# Shaping a nanobody against an Lrp/AsnC family regulator

The target is an Lrp/AsnC family transcriptional regulator from Thermoprotei, possibly a single domain of it. Its binding site pairs a helical surface with a neighbouring strand.

Target sequence: MAEILVFIVAEPSRLDSVGRAIKNIAGVKEVASVTGEYDLVVRIEAKDIETALRTVKDSILPIQGIRKTITSIIVEKY

Starting nanobody: DVQLVESGGGLVQPGGSLRLSCAASESIADIDLLAWYRQGPGEQRELVAVITAVLGTYYADSVKGRFTISRDNAKNMVYLLMSNLRPEDTAVYYCNRFGSEPWGQGTQVTVSS

This is the structural model for those sequences.
Amino acid sequence: MAEILVFIVAEPSRLDSVGRAIKNIAGVKEVASVTGEYDLVVRIEAKDIETALRTVKDSILPIQGIRKTITSIIVEKY
Amino acid sequence: DVQLVESGGGLVQPGGSLRLSCAASESIADIDLLAWYRQGPGEQRELVAVITAVLGTYYADSVKGRFTISRDNAKNMVYLLMSNLRPEDTAVYYCNRFGSEPWGQGTQVTVSS
Repeated sequence: MAEILVFIVAEPSRLDSVGRAIKNIAGVKEVASVTGEYDLVVRIEAKDIETALRTVKDSILPIQGIRKTITSIIVEKY
Repeated sequence: DVQLVESGGGLVQPGGSLRLSCAASESIADIDLLAWYRQGPGEQRELVAVITAVLGTYYADSVKGRFTISRDNAKNMVYLLMSNLRPEDTAVYYCNRFGSEPWGQGTQVTVSS
């Protein structure tokens, strides 16, 4: 199993619709609206890193209202 | 749409090194996932390495410890440093927005004695 975090900057008027769309994606375990320089934080779990990254490319990035994503690969959990 | 053009391939002996370059037609600073793939003769295209916007990296097991992906956002370049090359690394190498069409022409790497 592999996990990634995706930090998202979204258009303000589309923030709720982006969050709701992401919640429904297979492999998405958490989606939260947050304070700071990002609007949403998403945790994705998949069988391997390639599958997790493919979720970002195929399912997240096409969502209307996303301005930018920044993907962090979780290398170790303590 | 950003165009990504691969270069730097060539003929190299086993154990040798080679650095591939990937030039982007536009800024890559806001492109999250950039990748190198390769396709050997008669084989399917396979993922080699990924680099994120925050310089996180992922490598296929077959190249881990031998290959290094990097990006230079100021120059709009992605690189693949290949070390300790083996005959099975022979392939056309592609730089890409993580599996997105269209694919470029690629750059041929041949590892042969």

On the target's helical surface, hydrophobic I49, L53 and V56 mix with charged E50, R54 and K57. A loop carries L61, and the strand runs from K68 to I73. Numbering is sequential along each chain and follows no antibody scheme.

All structures and shifts in binding here are computed, and none has been checked by experiment. Each design makes substitutions in the nanobody and is compared with the baseline, the best design so far.

## 1. Y58T

Y58T, in CDR2, leaves predicted affinity about the same. Tyrosine and threonine both rest against target I49, suggesting that this contact needs no aromatic ring. The starting nanobody remains the baseline.

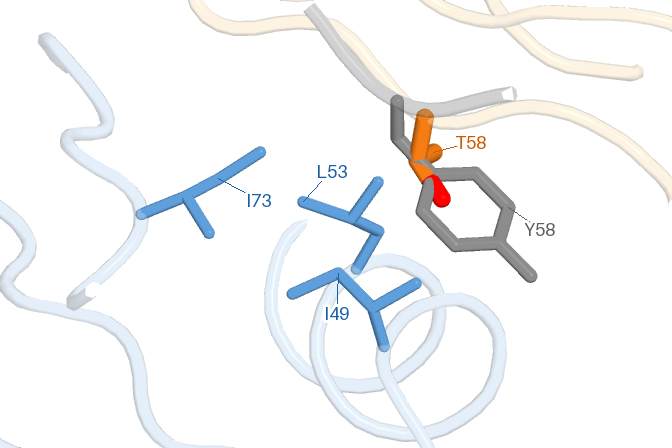
Y58T with target I49, L53 and I73, showing the old side chain in gray, the new in orange and target residues in blue. Here and below, any dashes link polar atoms that lie close in one sampled model; the text follows the consensus of the predictions, so the two can differ.

## 2. D30S, V54R, S100D, E101D

With D30S, V54R, S100D and E101D, predicted affinity decreases. In CDR3, D100 gains a salt bridge to target K57, while residue 101 still has no lasting contact. CDR1 loses a faint touch between D30 and target K68, and R54 in CDR2 meets target I70 as valine did. A charge beside isoleucine may be costly, but the group hides which substitution is responsible.

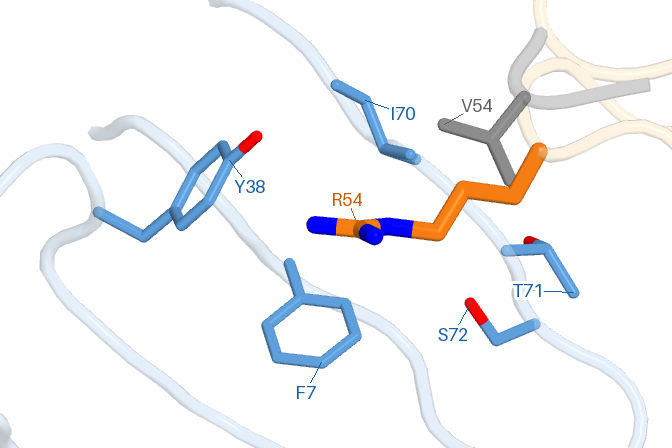
V54R with target F7, Y38, I70, T71 and S72.

## 3. G99L

G99L, in CDR3, decreases predicted affinity. Glycine only grazes target K57, whereas leucine lies against target R54 and K57, with a backbone hydrogen bond to the latter. Binder D30 also gains a salt bridge to target K68. These added contacts do not explain the decrease.

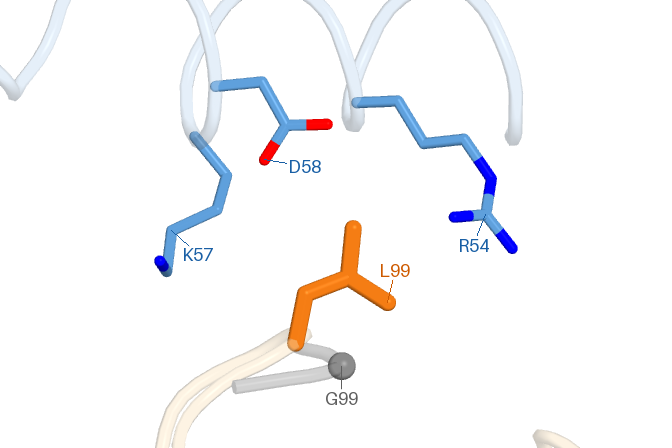
G99L with target R54, K57 and D58.

## 4. F98S

Predicted affinity decreases sharply with F98S. The CDR3 phenylalanine covers target L53, R54 and K57, but the serine variant cannot be placed reliably. The ring probably buries the leucine and the nonpolar stems of arginine and lysine, which a small polar side chain cannot do.

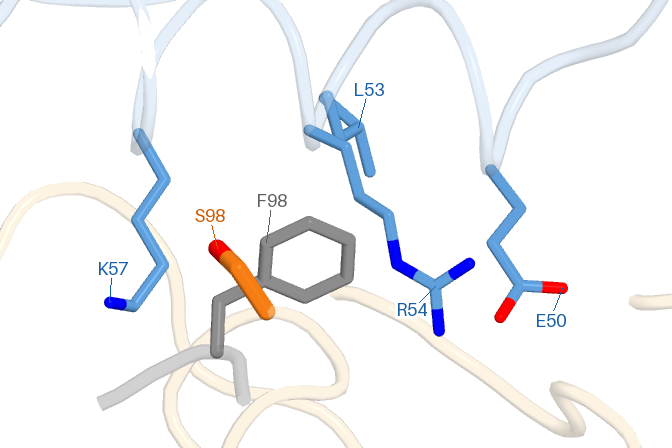
F98S with target E50, L53, R54 and K57.

## 5. F98G, G99D, S100T

Together, F98G, G99D and S100T bring a large decrease in predicted affinity. The ring over the target helix is gone, two neighbours that only brushed target K57 change, and no dependable binding arrangement emerges. Given design 4, losing F98 could be enough.

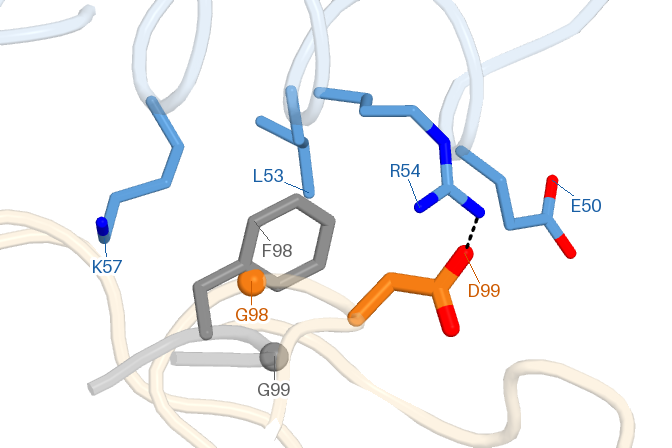
F98G and G99D with target E50, L53, R54 and K57.

## 6. S100D

S100D alone increases predicted affinity. Serine's marginal contact with target K57 becomes a salt bridge, and binder Y58 adds contact with target E50. Pairing opposite charges is the likely benefit, so the decrease in design 2 probably involves its other substitutions. This design becomes the baseline.

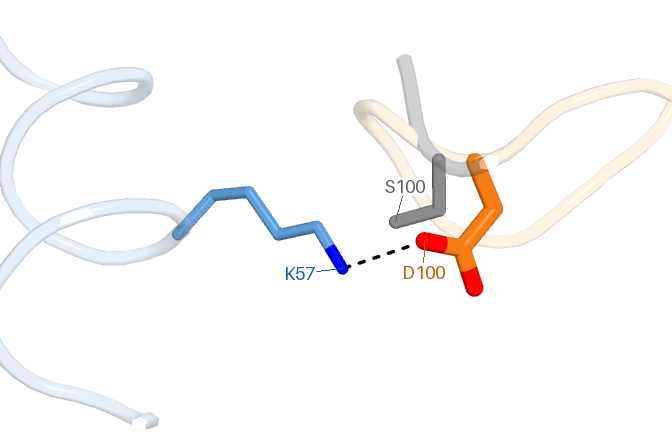
S100D with target K57.

## 7. D30S, D32N, V54N, G99S

Combining D30S, D32N, V54N and G99S greatly decreases predicted affinity. In the baseline, binder D30 forms a salt bridge with target K68, and binder V54 touches target I70. D32, in CDR1, lies along the target strand, hydrogen bonding to T69 and T71, including the T71 backbone. The variant's placement is uncertain, so disrupted strand recognition is only a plausible cause.

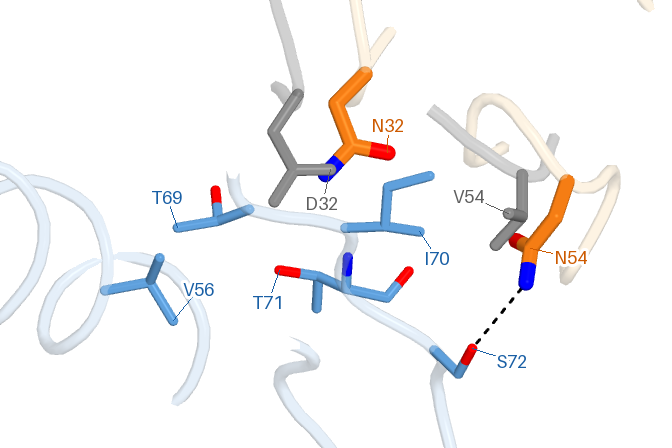
D32N and V54N with target V56 and T69 through S72.

## 8. D30S, I31V, V54G

Combining D30S, I31V and V54G greatly increases predicted affinity. Binder residue 54 trades side-chain contact with target I70 for a backbone-to-backbone hydrogen bond with target T71. Glycine may let CDR2 approach the strand more closely, although no design isolates it.

Binder residue 31 makes no lasting contact before or after, S30 gives up the salt bridge to target K68, and binder L33 loses target L53. All three substitutions join S100D in the new baseline.

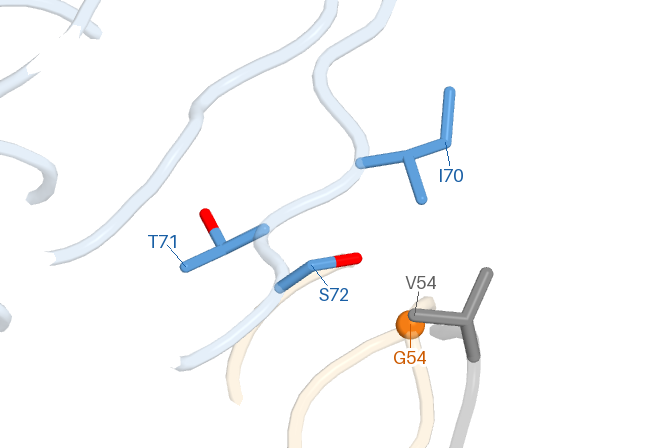
V54G with target I70, T71 and S72.

## 9. Y58M

Predicted affinity is essentially unchanged by Y58M. Methionine covers target I49 and E50 as tyrosine does, again suggesting a tolerant position. The baseline keeps Y58.

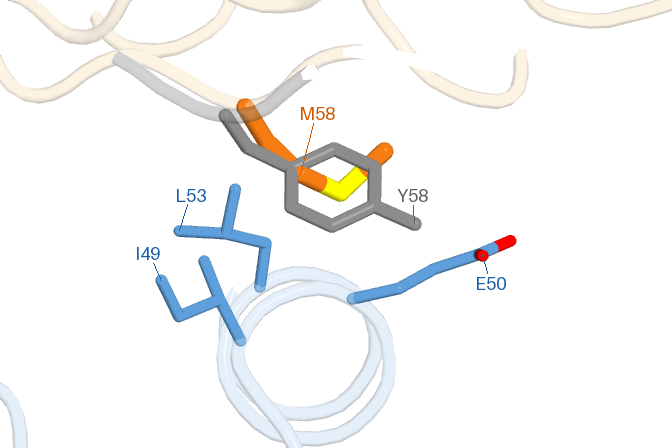
Y58M with target I49, E50 and L53.

## 10. L33V, F98K, D100K

A steep decrease in predicted affinity follows L33V, F98K and D100K. The CDR1 leucine against target V56 and K57 is shortened, and lysines replace both the helix-covering ring and the acidic partner of target K57. No trustworthy complex emerges. Lost hydrophobic contact and repulsion from target R54 and K57 could both contribute.

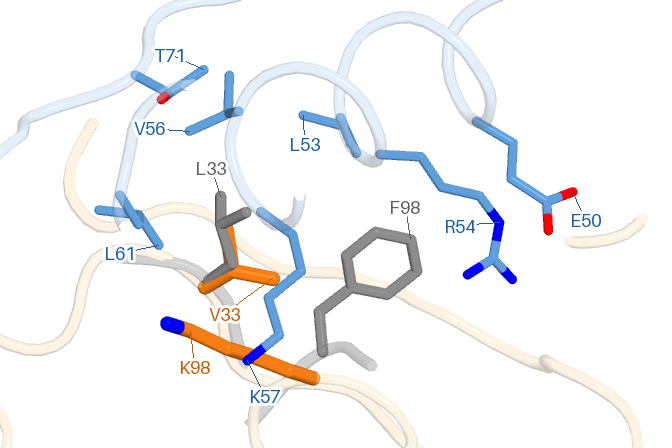
F98K and L33V overlaid on the baseline's pose, with target residues including L53, R54, V56 and K57.

## 11. S30D, L33F, Y58M, D100S

With S30D, L33F, Y58M and D100S, predicted affinity increases. Where binder L33 reached only target V56 and K57, phenylalanine also reaches target L53, L61 and T71, spanning helix, loop and strand. Binder D30 restores the salt bridge to target K68, binder S100 holds target K57 by a hydrogen bond in place of a salt bridge, and binder M58 keeps tyrosine's contacts. Elsewhere, binder T52 gains target L53, while framework L47 loses target E50.

Better hydrophobic filling by F33 is an attractive explanation, though the restored charge pair may also contribute. All four substitutions carry forward into the baseline.

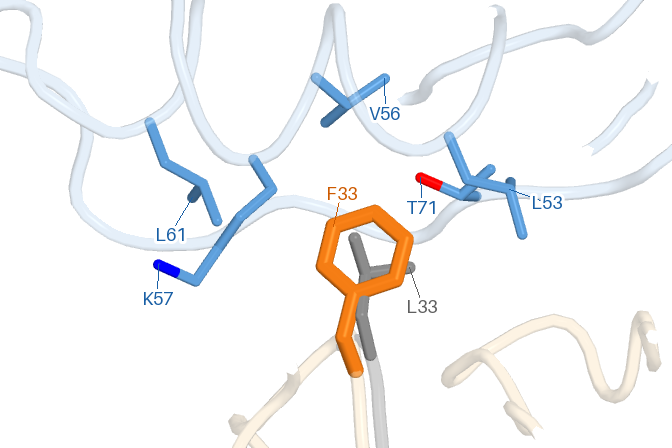
L33F with target L53, V56, K57, L61 and T71.

## 12. F33W, T52Y, G54R

F33W, T52Y and G54R decrease predicted affinity by a wide margin. Each enlarges a closely engaged binder residue: F33 sits between helix and strand, while T52 and G54 hydrogen bond to the backbone of target T71. Crowding is a reasonable inference, but the new contacts cannot be modelled with confidence.

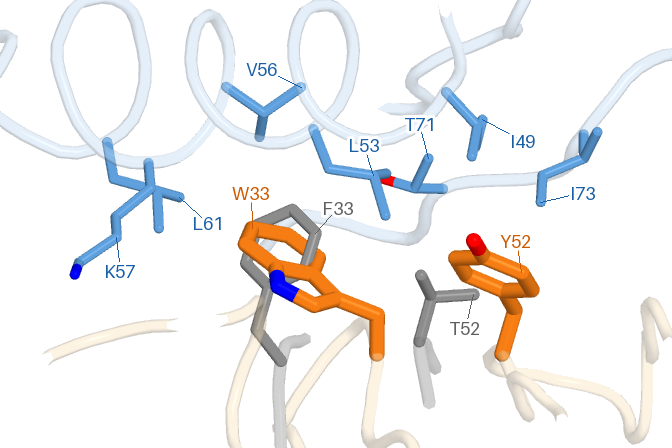
F33W and T52Y with target residues including L53, V56, L61 and T71.

## 13. D32N, A53S, M58Y, S100R

Predicted affinity decreases strongly with D32N, A53S, M58Y and S100R. Binder N32 still hydrogen bonds to target T69 and T71, but loses aspartate's close fit along the strand and its bond to the T71 backbone. Binder R100 loses serine's hydrogen bond to target K57, perhaps through charge repulsion.

In CDR2, S53 exchanges contact with target I70 for a hydrogen bond to the target T71 backbone, and Y58 keeps methionine's partners. Binder positions 32 and 100 are the likeliest sources of the loss.

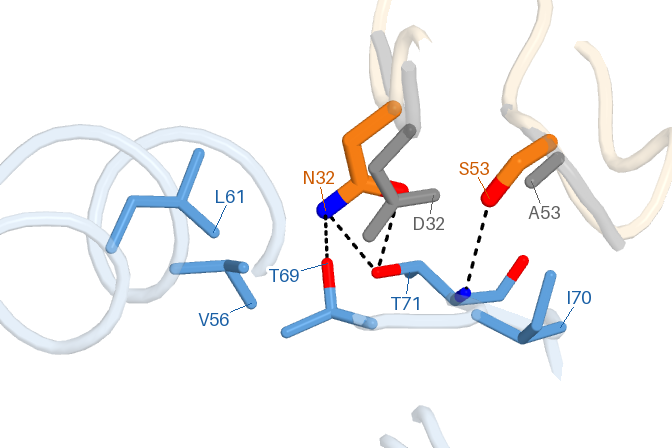
D32N and A53S with target V56, L61 and T69 through T71.

## 14. F33L, G56S, T57A

The set F33L, G56S and T57A decreases predicted affinity. Leucine gives up target L53, L61 and T71, and binder T52 also loses target L53, while framework L47 regains target E50. In CDR2, S56 now presses on target I73 and hydrogen bonds to its backbone, whereas residue 57 still only skims it. The loss despite these gains supports, without proving, the value of F33.

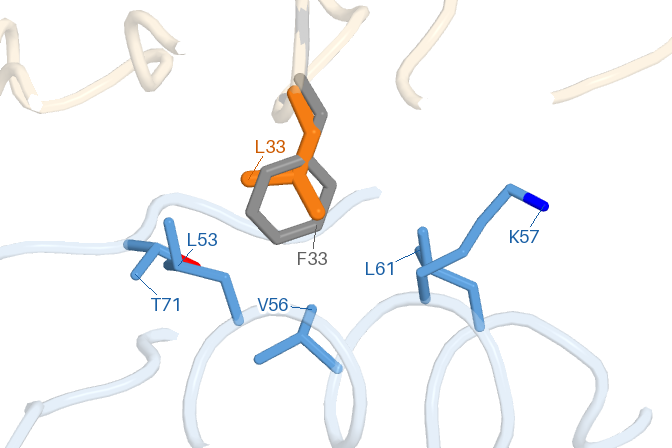
F33L with target L53, V56, K57, L61 and T71.

## 15. D32I, T57K, F98K, S100D

D32I, T57K, F98K and S100D produce a large decrease in predicted affinity. Isoleucine cannot make aspartate's side-chain hydrogen bonds to the target strand, and lysine replaces the ring beside target R54 and K57. Binder T57 had little contact to lose. With no reliable placement, it is unclear whether binder D100 still pairs with target K57 as in design 6.

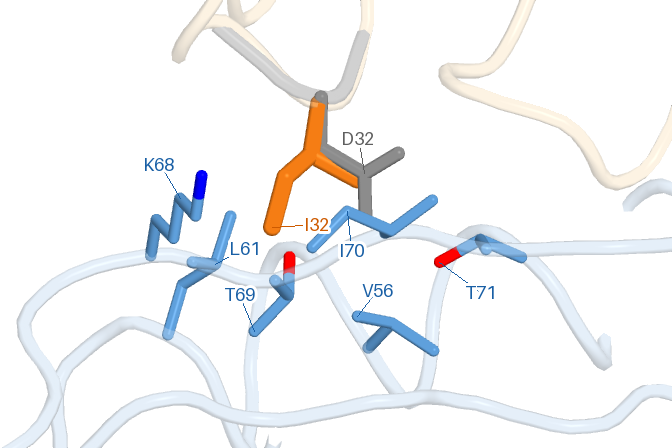
D32I overlaid on the baseline's pose, with target V56, L61 and K68 through T71.

## 16. D32Y, G54R, G56S, M58Y

Under D32Y, G54R, G56S and M58Y, predicted affinity decreases steeply. Bulky side chains replace binder D32 and G54, both hydrogen bonded to target T71, and the binding geometry becomes uncertain. Obstruction at the strand seems a likelier cause than the changes at lightly engaged binder position 56 or tolerant position 58.

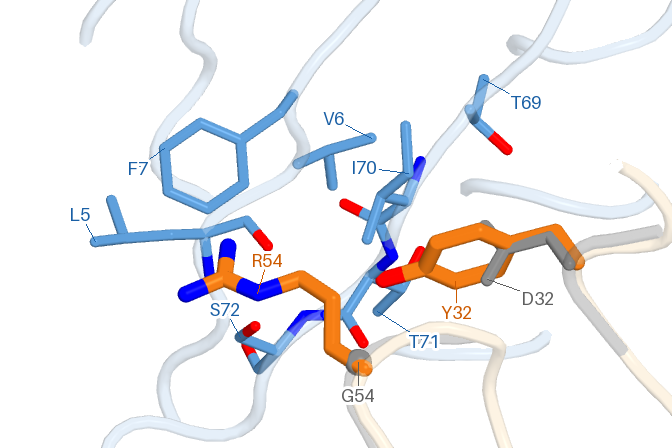
D32Y and G54R overlaid on the baseline's pose, with target L5 through F7 and T69 through S72.

## 17. D32N, F98Y, S100N

D32N, F98Y and S100N sharply decrease predicted affinity. They remove the charge facing target T69 and T71, add a hydroxyl to the ring over target L53, and alter the hydrogen-bond partner of target K57. Although each change is chemically modest, no convincing complex results. Every design containing D32N fares much worse, but that substitution never appears alone.

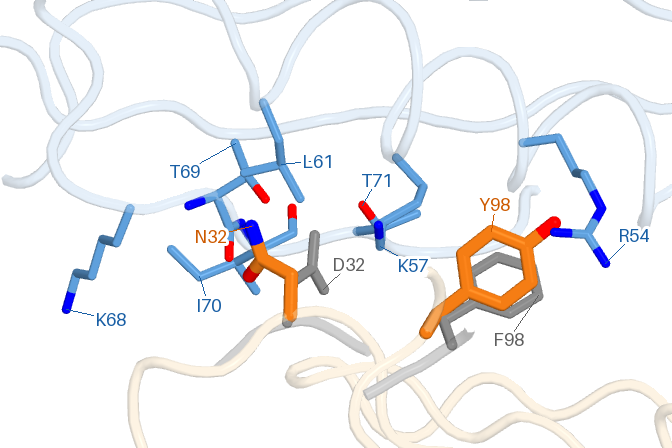
F98Y and D32N overlaid on the baseline's pose, with target residues including R54, K57, T69 and T71.

## What this target wants from a binder

Design 11 is the best overall, with predicted affinity far above the start. Its net substitutions are I31V, L33F, V54G and Y58M, since positions 30 and 100 return to their original residues.

Final nanobody: DVQLVESGGGLVQPGGSLRLSCAASESIADVDFLAWYRQGPGEQRELVAVITAGLGTMYADSVKGRFTISRDNAKNMVYLLMSNLRPEDTAVYYCNRFGSEPWGQGTQVTVSS

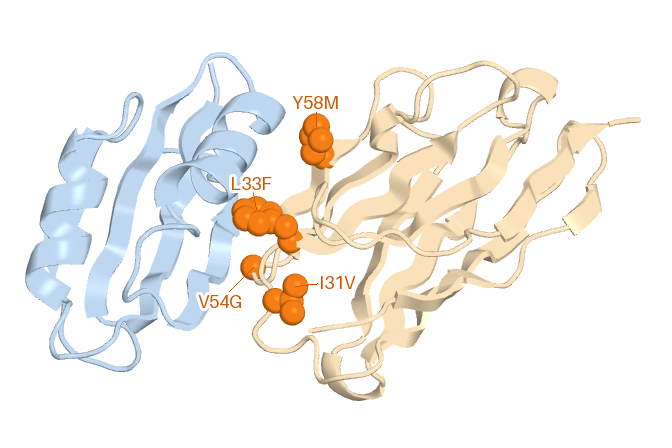
The final complex, with the target pale blue, the binder pale orange and side chains that differ from the start as orange spheres.

Over the target helix, the predictions favor two binder phenylalanines: F98 against target L53, R54 and K57, and F33 reaching across to target L61 and T71. Only F98 is supported by a single-substitution comparison.

Along the strand, they favor compact residues that hydrogen bond to target T71: binder D32, T52 and, through its backbone, G54. This evidence comes from grouped substitutions. Target K68 pairs with binder D30, though that bridge appears dispensable, and target K57 suits aspartate or serine at binder position 100. Binder position 58 accepts tyrosine, threonine or methionine.

The predictions disfavor removing the F98 ring or putting leucine at binder position 99. They also disfavor combinations that replace D32, add bulk at binder positions 52 and 54, or bring positive charge next to target K57. Extra contacts alone do not ensure higher predicted affinity.